User: The target is a CBS domain-containing protein from Nitrospirota.

Target sequence: MVTVGQIMTRHIVQLDAGTSAIDAAKLMKAHKIGSVLVKRDDDIVGIVTEPDIVRKVVGTDRVPYFIPVEDIMSSPVVGIDEQRPITEAADLMEQHGTRHLAVFRRGRIVGILSVRDLLHPVSIDEF

Starting antibody Fv, numbered sequentially along each chain: VH: QVQLVQSGAEVKKPGASVKVSCKAFGYNILYTFMHWVRQAPGQGLEWVGWIWIANGNTNYAQKFQGRVTMTRDTSISTAYMELSRLRSDDTAVYYCARTSHLRNAPVIWGQGTMVTVSS VL: DIQMTQSPSSVSASVGDRVTIACRASESISDDLNWYQQRPGKAPQLLIYAASNLYSGVPSRFSGSGSGTDFTLTINSLQPEDFATYYCQQDYDDFYTFGGGTKLEIK

Co-folded model of the target and the binder:
């Protein structure tokens, strides 16, 4: 049985909700990641992805410097425990219409699982 | 801002049960622990137990095992603690407190619910 | 259960003083020790997590140290708002045991 923890992305970056979309994009580039977690205080309130920036900032008339990540993030966060099977993760993504899950260990966030991670072993690099 | 609002004060007789509610306002509480902690008048804090909001799994202090039940209703963002077979030494303020997504420590506390058990 | 022992049970001090509060665990809890402040009639508030990390918004005059079984909370240069009761609490296992508390009173 393959678990979420075995395939998840462990390198996570967290941004305050007021961080600009352009700064988020810079951090995604610097850390070579496609998504970041958005926090308010100690809580994760959302996830911002590169497609969010393209569709909700660049594809609009808005100036990225003035758009905070909280305005473009996916919220609320859908989560899963790292010990759960990846088939359950796929079901949750479908059920909630999301391509990303926050991954928890003993009540704390430890990673992000994407639909791309579910395809990781065999086919993802062919596209 | 996350806020926890508890149900009002209760007066009970010995042998009765009490059920205290704790409603969360603000961002998603689904992936947090809700703790219950009590404090008898003039005394220290005593941990009662936790519930993992997402799936309802619980863990209770040995002292309360068999007398306490913690539940939740995620559709209304509310956790519950029920304490049965009440005794006068159960008189206390009962707090709910939730963890955050980044820390296991309870960080957001309700205002407390006074439960008085008349002997 | 892991037992948490706080000392002293109370302390009197003046504004500007330095106060140190001790907490001892009955077995090693690594650095899984939190400190709370409770003002009269109010719910506790988190000050320090993981033995030494200041929680967001907590003034830098508060500090924590220790690991294993022996932990301390230090308040440098007491302010009027610091007169409260302080609790340690472990989250090492699935049972969240509190210390007995230390009441900090104005001299």
């Amino acid at each position: 049985m393959v678990t979420v923890g075995q395939i998840m992305t462990r390198h996570i970056v967290q941004l305050d909700a007021g961080t600009s979309a352009i700064d988020a994009a810079k951090l995604m580039k610097a850390h070579k990641i496609g998504s970041v977690l958005v926090k308010r205080d100690d809580d994760i309130v959302g996830i911002v992805t590169e497609p969010d920036i393209v569709r909700k900032v660049v594809g609009t008339d808005r100036v990225p410097y003035f758009i905070p990540v909280e305005d473009i993030m996916s919220s609320p966060v859908v989560g899963i425990d790292e010990q759960r099977p990846i088939t359950e993760a796929a079901d949750l993504m479908e059920q909630h219409g999301t391509r990303h899950l926050a991954v928890f260990r003993r009540g704390r966030i430890v990673g992000i699982l994407s639909v791309r991670d579910l395809l990781h072993p065999v086919s993802i690099d062919e596209f | 801002q996350v806020q926890l609002v508890q149900s009002g004060a209760e007066v009970k007789k010995p042998g009765a049960s009490v059920k205290v509610s704790c409603k969360a306002f603000g961002y998603n509480i689904l992936y947090t622990f809700m703790h219950w902690v009590r404090q008898a008048p003039g005394q220290g804090l005593e941990w009662v137990g936790w519930i993992w909001i997402a799936n309802g799994n619980t863990n209770y202090a040995q002292k309360f095992q068999g007398r306490v039940t913690m539940t939740r209703d995620t559709s209304i963002s509310t956790a519950y603690m029920e304490l049965s077979r009440l005794r006068s030494d159960d008189t206390a303020v009962y707090y709910c407190a939730r963890t955050s997504h980044l820390r296991n420590a309870p960080v957001i506390w309700g205002q407390g619910t006074m439960v008085t058990v008349s002997s | 259960d892991i037992q948490m022992t706080q000392s002293p049970s109370s302390v009197s001090a003046s504004v500007g003083d330095r106060v140190t509060i001790a907490c001892r665990a009955s077995e090693s809890i690594s650095d899984d020790l939190n400190w709370y402040q409770q003002r009269p009639g109010k719910a506790p508030q988190l000050l320090i997590y993981a033995a030494s990390n200041l929680y967001s918004g907590v003034p830098s005059r508060f500090s924590g140290s220790g690991s294993g079984t022996d932990f301390t909370l230090t308040i440098n240069s007491l302010q009027p708002e610091d007169f409260a009761t302080y609790y340690c609490q472990q989250d090492y296992d699935d049972f969240y045991t509190f210390g007995g508390g230390t009441k900090l009173e104005i001299k």

Expert: All structures here, and all verdicts on whether binding rises, falls or holds, are computed rather than measured.

User: What does VH L102N do?

Expert: Predicted affinity decreases. In CDR-H3, VH L102 rests against target Q14, D42 and I44. Asparagine hydrogen-bonds to Q14 and the D42 backbone but gives up that packing, which the polar contacts apparently cannot replace. The starting design remains the template, the best design so far and the basis of the next candidate.

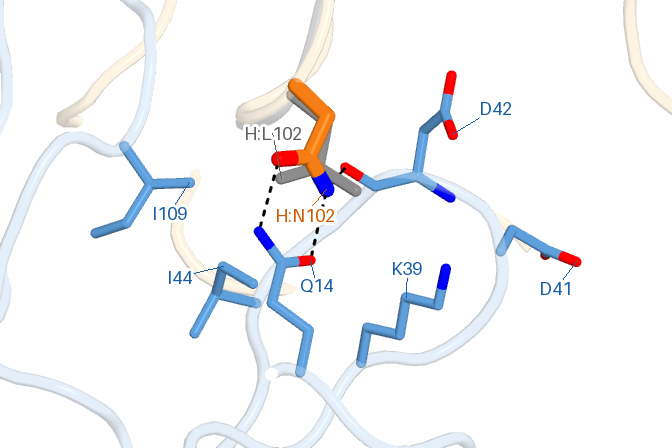
VH L102N near target Q14, D42 and I44, with the old side chain gray, the new one orange and target residues blue. Each close-up shows one of several predicted models, with close polar atoms joined by dashes; the description keeps to bonds found in a majority of the models.

User: How about VH S100R?

Expert: Computed binding goes down sharply. VH S100, also in CDR-H3, hydrogen-bonds to target D42, including its backbone. Arginine might seem a natural partner for aspartate, but this candidate cannot be placed reliably on the target. Its long side chain may not fit, and the template keeps serine.

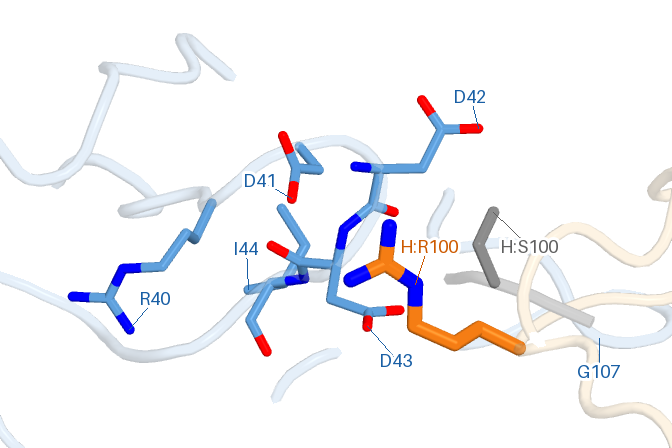
VH S100R overlaid on the template's pose, near target D41, D42 and D43.

User: And VH S100D?

Expert: This is expected to be a stronger binder, and it becomes the template. The local contacts do not explain why: aspartate still touches target D42, but loses serine's hydrogen bonds and brings like charges together. Elsewhere, VH Y27 gains hydrogen bonds to target D43 and the R40 backbone, and VH I29 meets target D43, while VH L102 leaves target I44. The benefit may come from this wider adjustment.

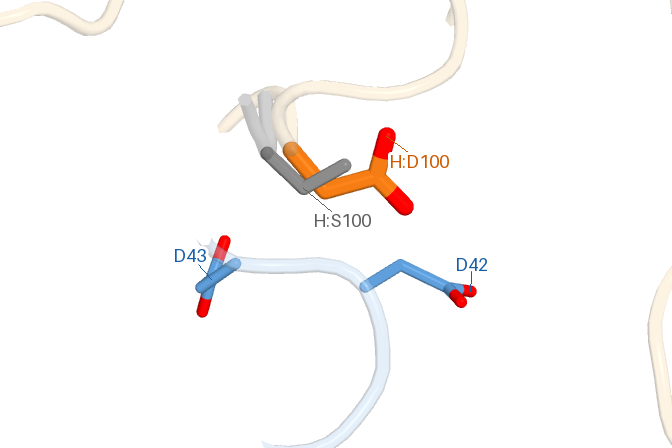
VH S100D beside target D42 and D43.

User: What happens with VH Y27F?

Expert: The modelled interaction gets much weaker. VH Y27, in CDR-H1, lies against target R40, D43 and V45, with hydrogen bonds to D43 and the R40 backbone. Phenylalanine keeps the ring but lacks the hydroxyl, and no dependable binding arrangement emerges. That suggests the hydroxyl helps anchor this template, which keeps its tyrosine.

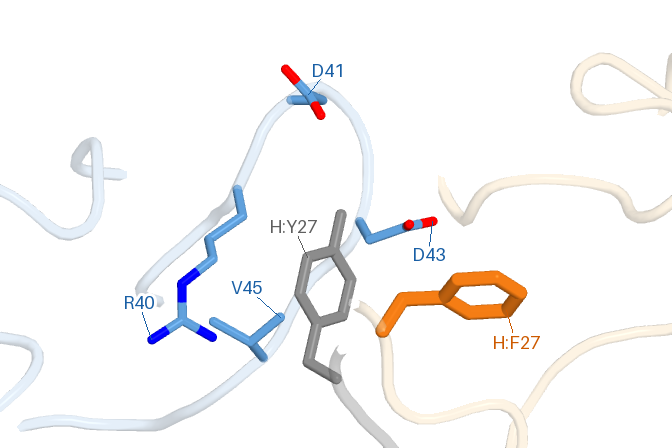
VH Y27F superimposed on the template's pose, near target R40, D43 and V45.

User: What about VL Y55R?

Expert: Predicted affinity is about the same, so the template stands. VL Y55, in CDR-L2, only grazes target D42, and arginine makes no lasting contact. A positive charge near an acidic residue does not guarantee a salt bridge.

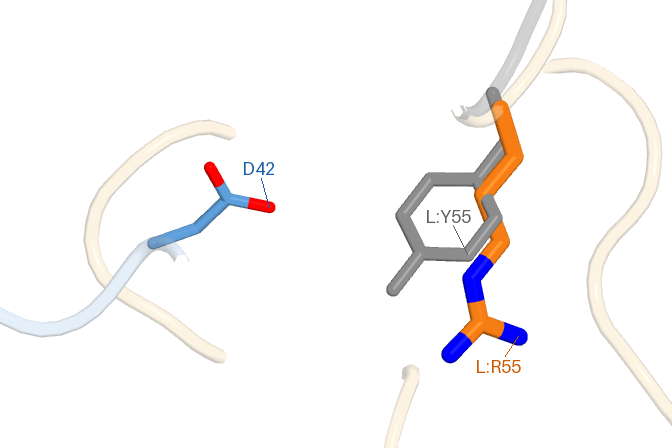
VL Y55R with target D42.

User: Suppose VH Y31L, D100E and L102F come together.

Expert: The combination is computed to be highly unfavorable and is dropped. In the template, VH Y31 of CDR-H1 covers target V77, V78, G79 and F104 and hydrogen-bonds to the G79 backbone, while VH D100 and L102 touch target D42. The candidate's placement is uncertain. Losing the tyrosine or crowding D42 could be responsible, but the effects cannot be separated.

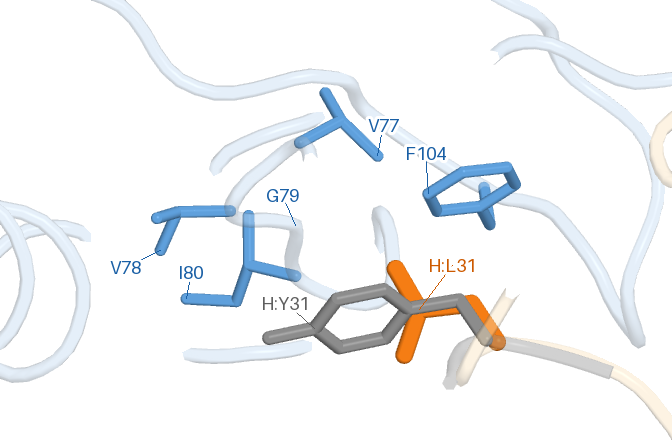
VH Y31L overlaid on the template's pose, near target V77, V78, G79 and F104.

User: What does VH Y31F do alone?

Expert: Computed binding goes down. Phenylalanine still sits against target V78, G79 and F104, but the V77 contact and the hydrogen bond to the G79 backbone disappear. This largely nonpolar patch seems to prefer a ring that can also bond to its backbone. Tyrosine stays.

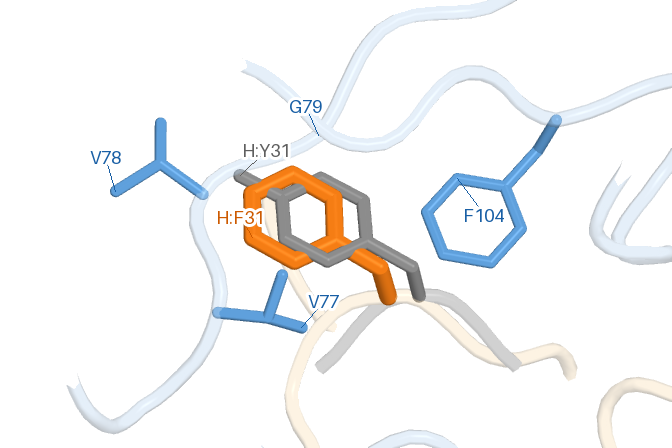
VH Y31F beside target V77, V78, G79 and F104.

User: How does VH H101S fare?

Expert: It is expected to be a far weaker binder. VH H101, in CDR-H3, pairs its backbone with those of target D42 and I109, hydrogen-bonds to the I44 backbone, and nestles against I44, F104 and I109. With serine there is no trustworthy pose, perhaps because it is too short to fill this site. The template is unchanged.

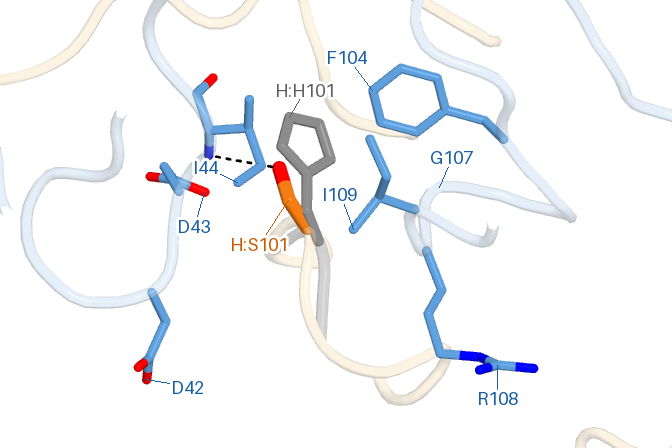
VH H101S among target D42, I44, F104 and I109.

User: What about VH W52H, T99H and H101W together?

Expert: Predicted affinity decreases steeply, and none is kept. In the template, VH W52 of CDR-H2 leans on target G107, VH T99 of CDR-H3 has no persistent contact, and VH H101 occupies the site by target I44 and F104. The new contacts cannot be established. Tryptophan may overfill that site, though either other mutation could contribute.

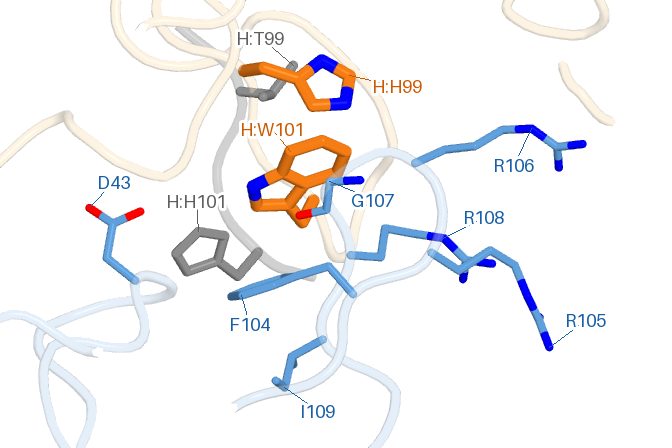
VH H101W and T99H laid onto the template's pose, near target D43, F104, G107 and I109.

User: And VH Y27R, D100Y and N104F?

Expert: The modelled interaction gets far weaker, so the template holds. These mutations replace the VH Y27 ring at target R40, D43 and V45, enlarge VH D100 beside target D42, and put a nonpolar ring where VH N104 of CDR-H3 meets target R108. No reliable complex results, and no single mutation can be blamed.

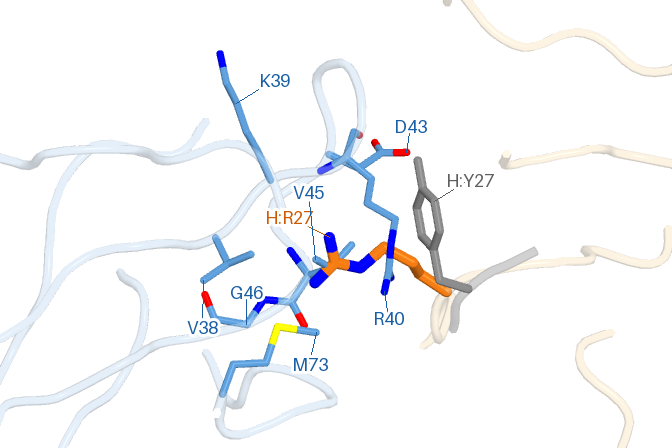
VH Y27R overlaid on the template's pose, near target R40, D43 and V45.

User: What does VH T99Y do?

Expert: It is computed to be strongly unfavorable and is set aside. VH T99 has no stable contact to lose, so direct contacts do not explain why the candidate lacks a convincing pose. A bulky ring might disturb the shape of CDR-H3.

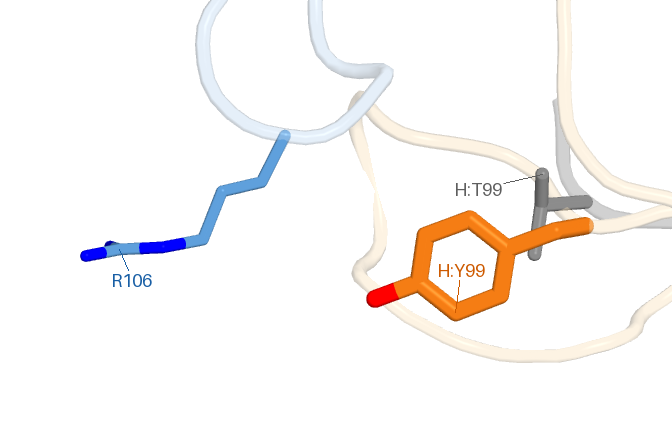
VH T99Y superimposed on the template's pose, with target R106.

User: How about VH F33Y, M34I and H101N?

Expert: Predicted affinity increases, and all three enter the template. VH N101 preserves the backbone pairing with target D42 and I109, the bond to the I44 backbone and the packing against I44 and F104. It trades packing on I109 for D43 and adds a hydrogen bond to the G107 backbone. In CDR-H1, VH Y33 keeps target R106 but loses G107, while VH I34, like the methionine, makes no sustained contact. A compact amide plausibly suits a site lined with backbone groups, but its contribution is not isolated.

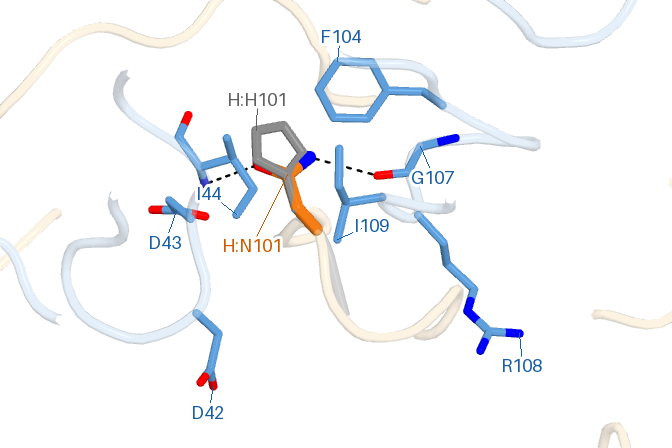
VH H101N among target D42, D43, I44, F104, G107 and I109.

User: What follows from VH N101R?

Expert: Computed binding goes down a long way. Asparagine's hydrogen bonds to the backbone of target I44 and G107 give way to an unresolved pose. Arginine is probably too long here, as serine may be too short. Asparagine stays.

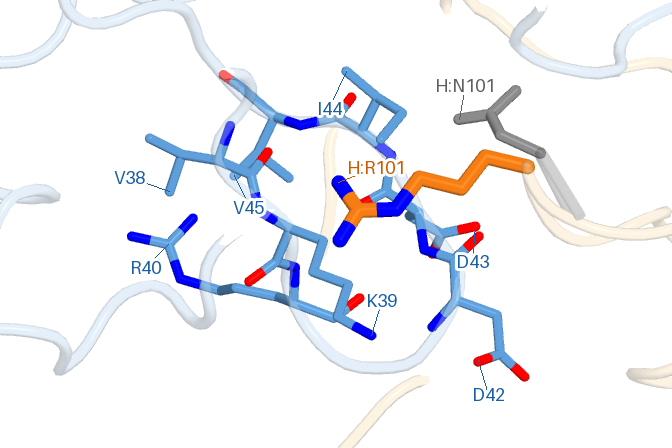
VH N101R laid onto the template's pose, near target R40, D42, D43 and I44.

User: And VH Y33R, R98D and L102H?

Expert: This candidate is expected to be a much weaker binder and is not carried forward. In the template, VH Y33 touches target R106, VH R98 of CDR-H3 forms a salt bridge with target D43, and VH L102 touches target D42. The new geometry is uncertain. Arginine near R106 and aspartate near D43 could each be repelled, and the histidine may also matter.

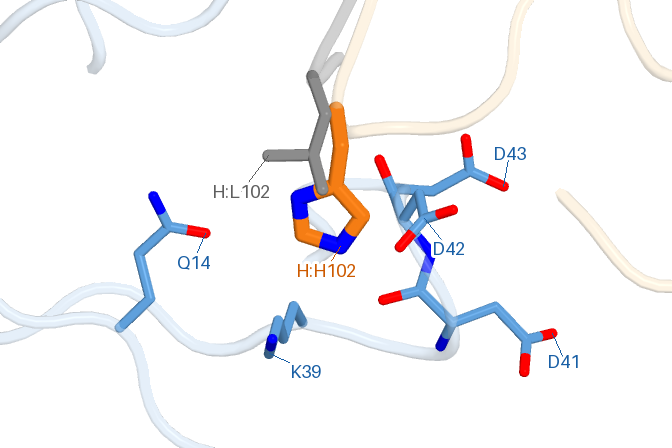
VH L102H overlaid on the template's pose, near target Q14, D41 and D42.

User: What happens with VH I29T?

Expert: The modelled interaction gets stronger, making this the template. Threonine touches target D43 from CDR-H1 just as isoleucine does, so the differences lie elsewhere. VH N28 gains packing against target D43 and V45, VH Y27 loses its packing against target R40 and V45, and VL Y96 gains a hydrogen bond to target R106. The smaller, more polar residue may let the loop settle differently.

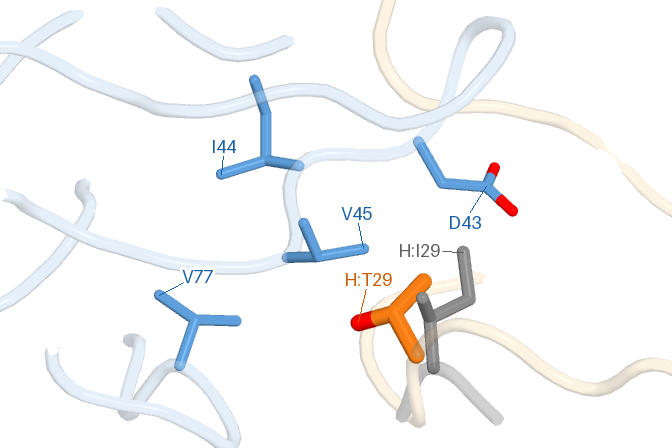
VH I29T near target D43, I44, V45 and V77.

User: What about VL D94E?

Expert: Computed binding is essentially unchanged, and the template keeps aspartate. VL D94, in CDR-L3, forms a salt bridge with target R106. The longer glutamate only brushes it, and VL Y96 loses its hydrogen bond there too, which suggests these contacts are not decisive.

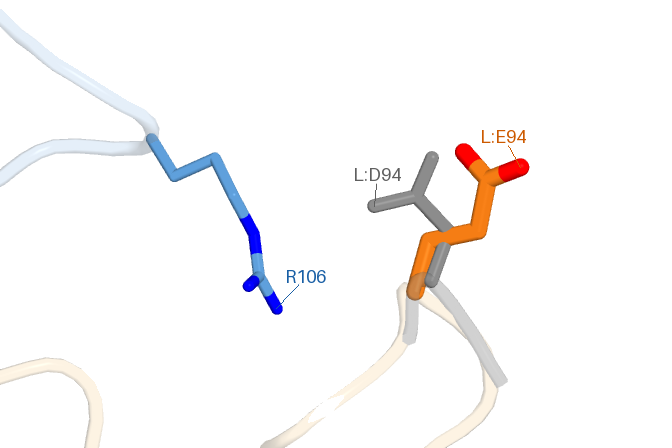
VL D94E beside target R106.

User: Which design comes out best overall?

Expert: The one carrying VH I29T, F33Y, M34I, S100D and H101N, which is expected to be a far stronger binder than the start and has a confidently modelled interface.

Its sequence: VH: QVQLVQSGAEVKKPGASVKVSCKAFGYNTLYTYIHWVRQAPGQGLEWVGWIWIANGNTNYAQKFQGRVTMTRDTSISTAYMELSRLRSDDTAVYYCARTDNLRNAPVIWGQGTMVTVSS VL: DIQMTQSPSSVSASVGDRVTIACRASESISDDLNWYQQRPGKAPQLLIYAASNLYSGVPSRFSGSGSGTDFTLTINSLQPEDFATYYCQQDYDDFYTFGGGTKLEIK

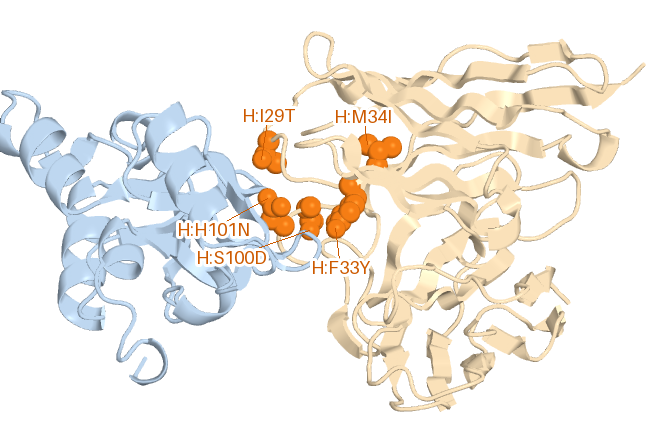
The whole final complex, with the target pale blue, the binder pale orange and side chains that differ from the start as orange spheres.

User: What does this target want from a binder?

Expert: The predictions favor a CDR-H3 that pairs its backbone with target D42 and I109, with a medium-sized polar residue at VH 101: asparagine in the best design, or histidine. Around it they favor aspartate over serine at VH 100, despite the like charge, and leucine over asparagine at VH 102. The best design also keeps salt bridges from VH R98 and R103 to target D43 and D42, respectively.

In CDR-H1, they favor tyrosine at VH 31 against target V77, V78, G79 and F104, and threonine at VH 29. Tyrosine is preferred to phenylalanine at VH 27 in an earlier template, though VH N28 covers target R40, D43 and V45 in the final model. VH Y33 and CDR-L3 meet target R106, where either acidic residue serves at VL 94.

The predictions argue against removing the hydroxyl at VH 27 or 31, placing tyrosine at VH 99, shrinking VH 101 to serine, or putting arginine at VH 100 or 101 simply because the nearby target surface is acidic.